Student: The target is the bacterial flagellar protein FliT: MNEKFQELKEIYQSIYNNTSEISSLIEKGVIDDIQNILDQRGVLIKKTQEITINISFSEDEKKEINNLIAKIKSIEDDNQEKMEKRKDFIKKELSKLNINQKAITAYKYEKDSDPRLIDSKE

The starting minibinder is: ESPKVRKLKKDLRQLKKDLKEAKKDLKAAKADGNASKAQVRGLKAVVNFLTGFIELVAAPILFNE

Predicted complex (target, then binder):
């Protein structure tokens, strides 16, 4: 049994667990806790890269690791959809603030300078 | 080339595009002056998430060389 293959498999199992935890935290809206798990997972991903650079694996070993990654990717596809919704929500909040500020500023200047423009804006 | 690898490469290209957009959104929020610290942290989390996802997708592409 390849010691490095077993180590790699265990690291990907830990990545799977962290990825599942990210899914749960997104559903709960606990964004600050997601950052901690993302940092932990980043360290694990770096370890997988270091292992795979220096070691050649058999086709059966590669297949097993690729199956683990496919399971992780399946969860990450769902996580991405949720994270995209979260990003879009933040963008909407910022856009509402920006639109309101522009309207206030434009109302002040256009009221003073061009009544036609103010009327057509309505 | 296998259909799995073709799909992973397509997914990787889309993820890189999504990361670029998320970085742009983060930069805009930092410059906005109206964004709360929590909103900026939320966008940073999206950038960090996509960075990790790209690295995960890239691994099987390298394995199937």
């Amino acid at each position: 049994m390849n010691e490095k293959f077993q180590e790699l498999k265990e690291i990907y199992q830990s990545i799977y667990n962290n990825t599942s935890e990210i899914s749960s935290l997104i559903e709960k809206g606990v964004i600050d806790d997601i950052q901690n798990i993302l940092d932990q997972r980043g360290v694990l991903i770096k370890k997988t890269q270091e292992i795979t650079i220096n070691i050649s694996f058999s086709e059966d070993e590669k297949k097993e690791i690729n199956n683990l990654i496919a399971k992780i990717k399946s969860i990450e596809d769902d996580n991405q959809e949720k994270m995209e919704k979260r990003k879009d929500f933040i963008k909407k909040e910022l856009s509402k603030l920006n639109i309101n500020q522009k309207a206030i500023t434009a109302y002040k200047y256009e009221k003073d300078s061009d009544p036609r423009l103010i009327d057509s804006k309505e | 080339e296998s259909p799995k690898v073709r799909k992973l490469k397509k997914d990787l290209r889309q993820l890189k595009k999504d990361l670029k957009e998320a970085k742009k959104d983060l930069k805009a929020a930092k410059a906005d002056g109206n964004a709360s610290k929590a909103q900026v942290r939320g966008l940073k989390a999206v950038v960090n998430f996509l960075t990790g996802f790209i690295e995960l997708v890239a691994a099987p592409i390298l394995f199937n060389e």

How does it sit?

Tutor: Its second helix lays Leu43, Val46, Phe49, Phe53, Leu56 and Phe63 along FliT's helices, while its first supplies salt bridges to target lysines. All structures and outcomes here are predictions, with no measurements behind them.

Student: Take Asp18Glu, Glu21Trp, Asp25Ser and Val57Ala. Asp18 hydrogen-bonds to target Gln80, Glu21 and Asp25 pair with target Lys87 and Lys91, and Val57 touches target Lys73. Is binding unchanged?

Tutor: No, predicted binding drops sharply, with no reliable pose. Removing both acids facing that lysine pair may contribute.

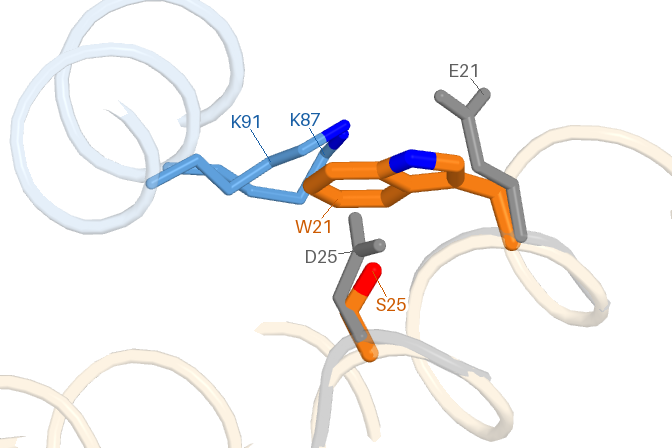
Glu21Trp and Asp25Ser overlaid on the starting pose near target Lys87 and Lys91, with old side chains gray, new ones orange and target residues blue. The close-ups each come from a single predicted structure, whose polar contacts are dashed; only those that persist from model to model count as bonds in the text.

Student: Is Asp25Gln with Glu55Lys an upgrade? Asp25 has those salt bridges, and Glu55 rests on target Ile45.

Tutor: No, it's a large predicted downgrade, without a dependable pose. Glutamine cannot form salt bridges, though the charge reversal could also matter.

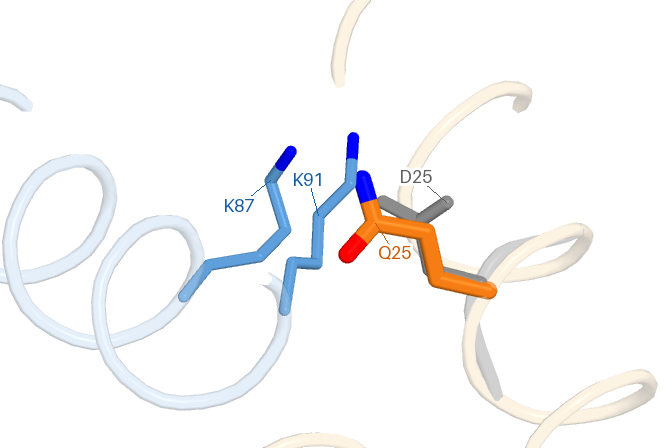
Asp25Gln overlaid on the starting pose beside target Lys87 and Lys91.

Student: Verdict on Phe53Tyr with Leu56His? Phe53 lies against target Lys73, Glu76, Asp77 and Gln80, and Leu56 against target Ile45 and Ile72.

Tutor: Strongly detrimental in the prediction, and the docking is uncertain. Polar histidine probably suits those isoleucines poorly.

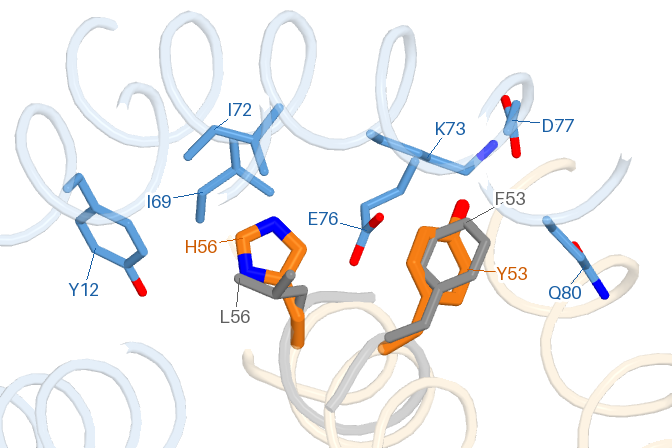
Leu56His and Phe53Tyr overlaid on the starting pose near target Ile72, Glu76 and Asp77.

Student: Do Asp32Glu, Asn34His, Phe49Arg and Leu56Met leave binding unchanged? Binder Asp32 grazes target Leu94, Asn34 meets target Leu97, and Leu56 has its isoleucines. Phe49 nestles among target Leu38, Glu76, Asn79, Gln80 and Met83.

Tutor: No, modelled binding falls steeply, with no clear placement. Putting a charge in Phe49's partly greasy pocket is one plausible cause.

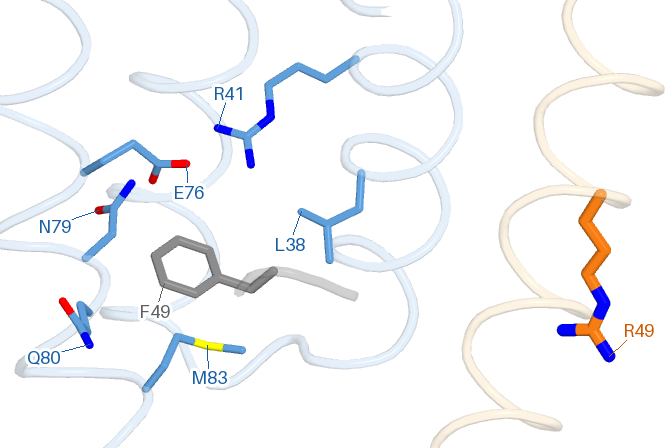
Phe49Arg overlaid on the starting pose among target Leu38, Glu76 and Met83.

Student: Is Ala35Val with Phe63Met an upgrade? Ala35 touches target Leu94, and Phe63 target Phe57 and Ile65.

Tutor: No, it's a predicted sideways move. Valine keeps the Leu94 contact. Methionine keeps Ile65, loses Phe57 and gains a backbone hydrogen bond to target Lys62, perhaps an even trade.

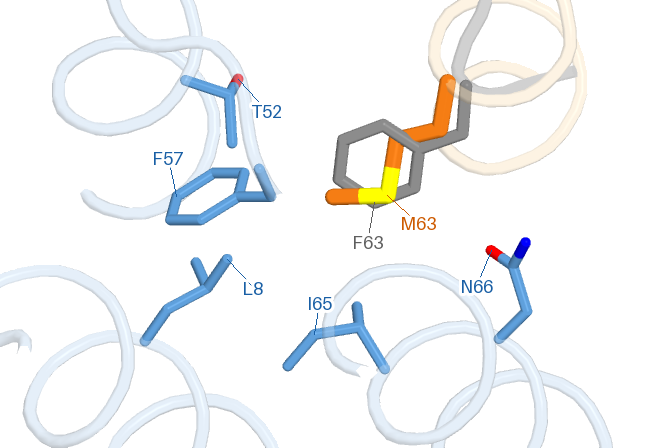
Phe63Met near target Phe57 and Ile65.

Student: Verdict on Leu15Ile with Ala45Lys? Leu15 brushes target Gln80, and Ala45 skims target Ile31, Gln35, Leu38 and Met83.

Tutor: Very detrimental, as computed, with no trustworthy pose. Lysine may be unwelcome in that mostly hydrophobic spot.

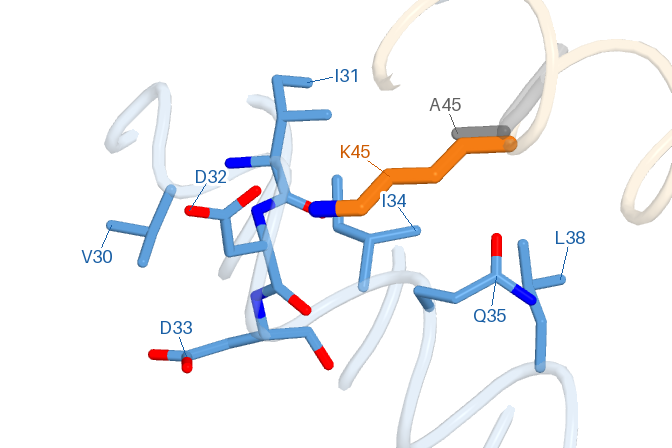
Ala45Lys overlaid on the starting pose near target Ile31, Gln35 and Leu38.

Student: Do Lys44Arg, Asn48Leu, Phe49Leu and Phe53Tyr leave binding unchanged? Lys44 grazes target Gln35, Asn48 hydrogen-bonds to it, and both rings sit against target Glu76 and Gln80.

Tutor: No, predicted binding goes down. Leu49 keeps the pocket contacts, Leu48 meets target Leu38, and Tyr53 hydrogen-bonds to target Asp77. But the bond to Gln35 and Asp11's salt bridge to target Lys73 disappear, possibly outweighing the gains.

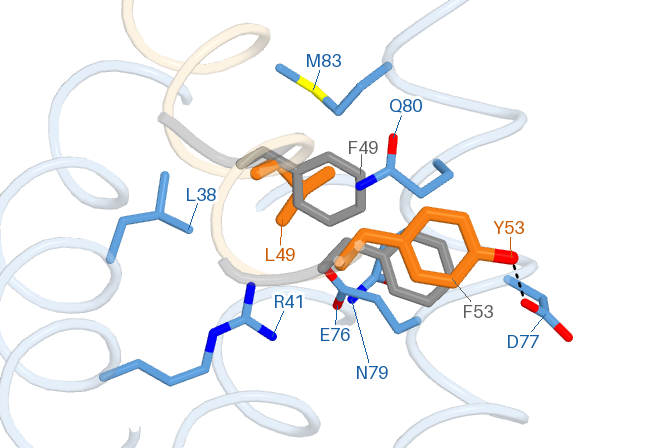
Phe49Leu and Phe53Tyr near target Leu38, Asp77 and Gln80.

Student: Are Glu21Ser, Ala22Met, Leu43Arg and Val46Ser an upgrade? All four original residues contact target Lys87, Ala22 only faintly. Leu43 also covers target Ile90, and Val46 target Met83.

Tutor: No, a major predicted downgrade, with no settled pose. Losing an acid and two hydrophobic side chains while adding positive charge near Lys87 could explain it.

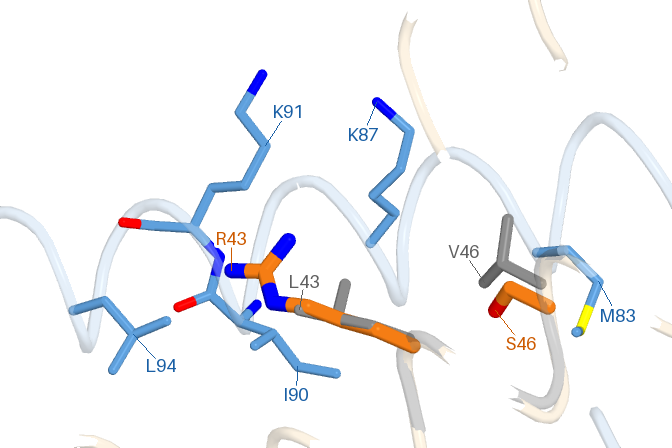
Leu43Arg and Val46Ser overlaid on the starting pose near target Met83, Lys87 and Ile90.

Student: Verdict on Asp25Arg, Asn48Ser, Phe49Tyr and Leu56Lys? The originals hold the target's lysine pair, Gln35, the Met83 pocket and the isoleucines, respectively.

Tutor: Heavily detrimental in the model, and the pose is unreliable. Arginine facing lysines and lysine facing isoleucines both look mismatched.

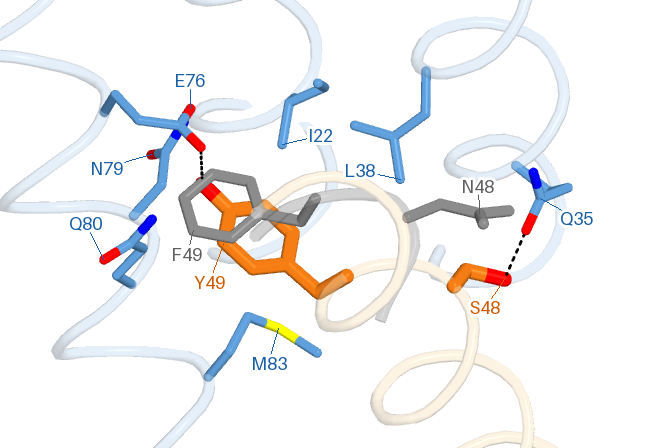
Phe49Tyr and Asn48Ser near target Gln35, Leu38 and Met83.

Student: Does Ala45Glu with Glu55Gln leave binding unchanged? Ala45 lies near target Ile31, and Glu55 on target Ile45.

Tutor: No, expected binding plunges, with no convincing pose. Both charges tried at binder position 45 accompany large losses, suggesting it prefers nonpolar residues, though neither swap comes alone.

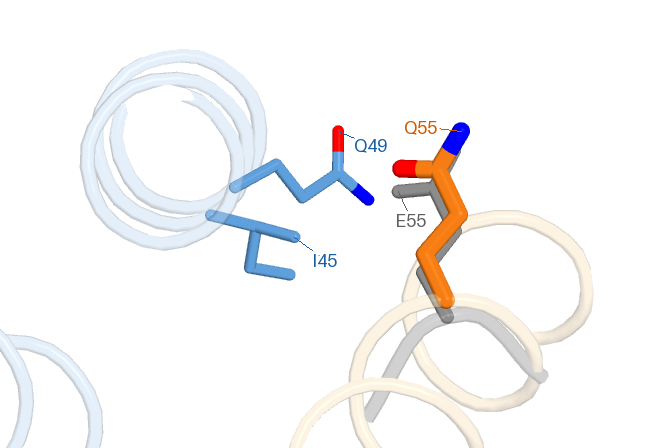
Glu55Gln overlaid on the starting pose near target Ile45 and Gln49.

Student: Are Glu1Asp, Gln39His, Asn48Asp and Glu55Lys an upgrade? Glu1 has no lasting contact. Gln39 touches target Ile90 and Leu94 and hydrogen-bonds to target Glu93. Asn48 and Glu55 meet target Gln35 and Ile45.

Tutor: No, a steep predicted downgrade, again without a firm pose. Every variant replacing Glu55 fares badly, but its contact doesn't explain why.

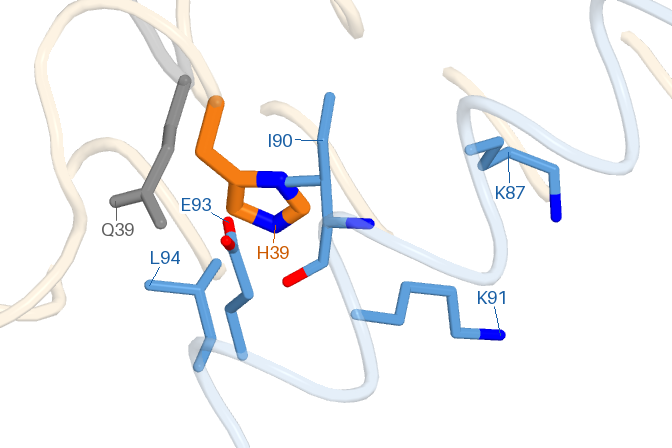
Gln39His overlaid on the starting pose near target Ile90, Glu93 and Leu94.

Student: Verdict on Gln39Leu, Leu43Ile, Lys44Gln and Ala45Leu? Gln39 and Leu43 share target Ile90, while Lys44 and Ala45 brush target Gln35.

Tutor: Neutral, by prediction. Leu45 presses against target Ile31, Ile34 and Met83, perhaps offsetting the lost bond to target Glu93 and Ile43's lack of stable contact. The start remains the best design so far.

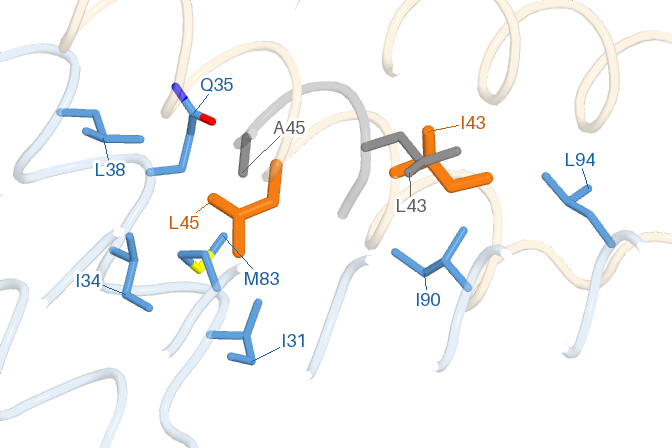
Ala45Leu and Leu43Ile with target Ile31, Ile34, Met83 and Ile90.

Student: Does Leu50Val with Phe53Leu leave binding unchanged? Both originals touch target Gln80, and Phe53 also target Lys73, Glu76 and Asp77.

Tutor: No, predicted binding goes up, and both swaps carry forward. Val50 loses contact, while Leu53 keeps Glu76 and Gln80. Binder Asn48, Leu56 and Ala59 gain packing on target Gln35, Glu76 and Gln49. Smaller side chains may let the helix settle closer, although Asp11's salt bridge goes.

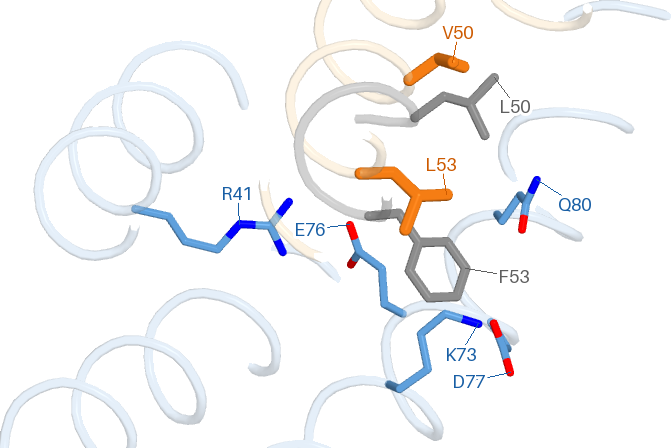
Phe53Leu and Leu50Val near target Glu76 and Gln80.

Student: Are Lys4Ile, Arg41Val, Phe49Trp and Phe63Tyr an upgrade on that? Lys4 grazes target Asn66, binder Arg41 pairs with target Asp32, and Phe49 occupies its pocket. Phe63 touches target Thr52, Phe57, Lys62 and Ile65.

Tutor: No, a large computed downgrade. Trp49 hydrogen-bonds to target Glu76 and Tyr63 to target Asn66, but Val41 forfeits the salt bridge. Leu53 and Leu56 each lose a contact, so tryptophan's bulk may displace the helix.

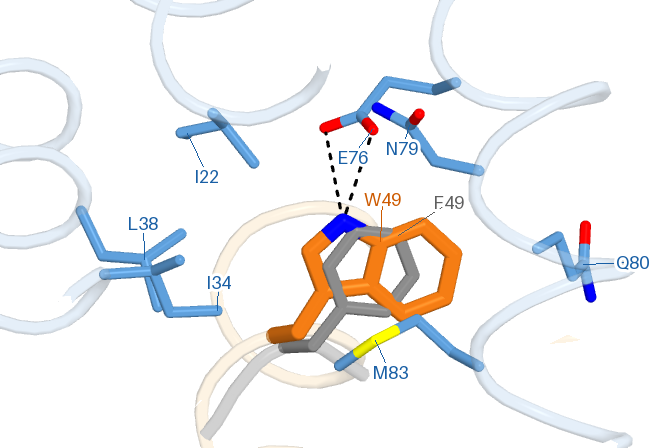
Phe49Trp among target Ile34, Leu38, Glu76 and Met83.

Student: Verdict on Ala45Leu with Phe63Tyr? Ala45 now rests on target Ile31, and Phe63 on the target's Phe57 patch.

Tutor: Predicted to be detrimental. Leu45 adds target Ile34, Gln35 and Met83, and Tyr63 keeps the same neighbors, so contacts don't explain it. Ala45Leu appeared in a neutral variant earlier, which casts some suspicion on the tyrosine.

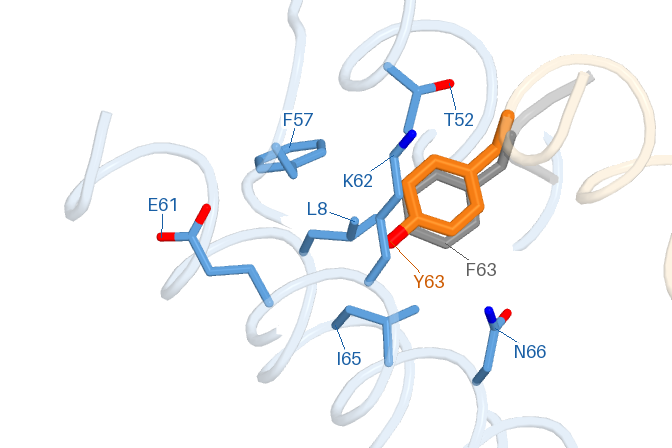
Phe63Tyr near target Thr52, Phe57, Lys62 and Ile65.

Student: Do Gly33Lys, Asn48Asp, Leu53Lys and Pro60Phe leave binding unchanged? Gly33 has no regular partner, Asn48 hydrogen-bonds to target Gln35, Leu53 touches target Glu76 and Gln80, and Pro60 target Ile69.

Tutor: No, predicted binding rises, and all four are kept. Lys53 retains the packing, pairs with target Asp77 and hydrogen-bonds to Gln80. Phe60 reaches target Tyr12, Ile69, Ile72 and Lys73, and Asp11's salt bridge returns. Asp48 touches Gln35 without the hydrogen bond, and Lys33 stays free. Charge pairing and fuller hydrophobic cover probably help, but no swap is isolated.

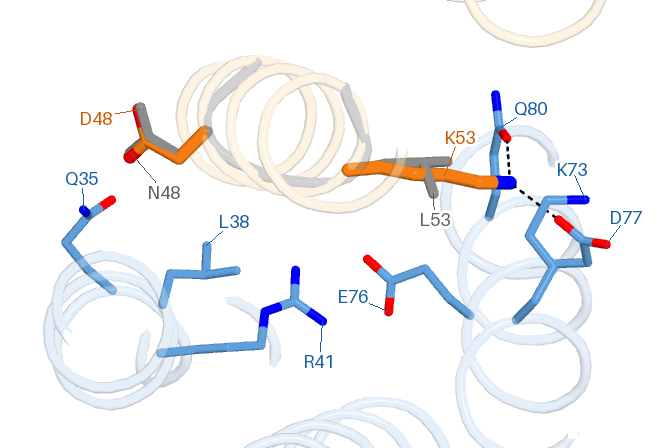
Leu53Lys and Asn48Asp near target Gln35, Asp77 and Gln80.

Student: Which design is best overall?

Tutor: That last one, predicted to bind far better than the start, with a confidently modelled interface: ESPKVRKLKKDLRQLKKDLKEAKKDLKAAKADKNASKAQVRGLKAVVDFVTGKIELVAAFILFNE

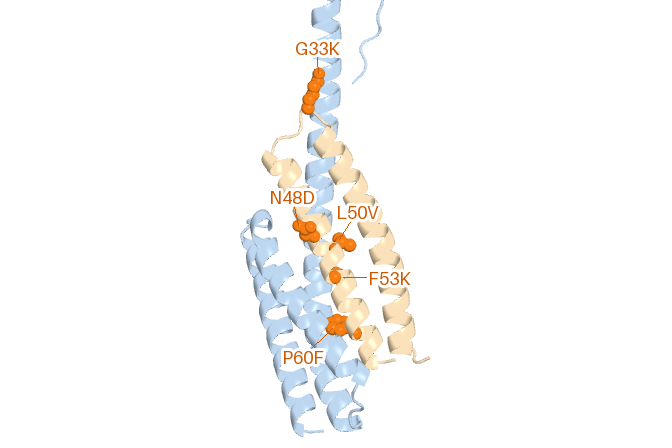
The final complex, target pale blue and binder pale orange, with side chains that differ from the start as orange spheres.

Student: What does FliT want from a binder?

Tutor: The predictions favor a hydrophobic stripe of binder Leu43, Val46, Phe49, Leu56, Phe60 and Phe63, running from target Ile90 past Met83 and Ile72 to Phe57. Around it, they favor matched charges: acids at binder 11, 21 and 25 for target lysines, and Arg41 and Lys53 for target Asp32 and Asp77. Binder position 50 can be small.

Since swaps come in groups, the warnings are tentative. The predictions disfavor charge at binder position 45, polar residues in the stripe, tyrosine at 53 or 63, and replacing Asp25, Phe49, Glu55 or Leu56.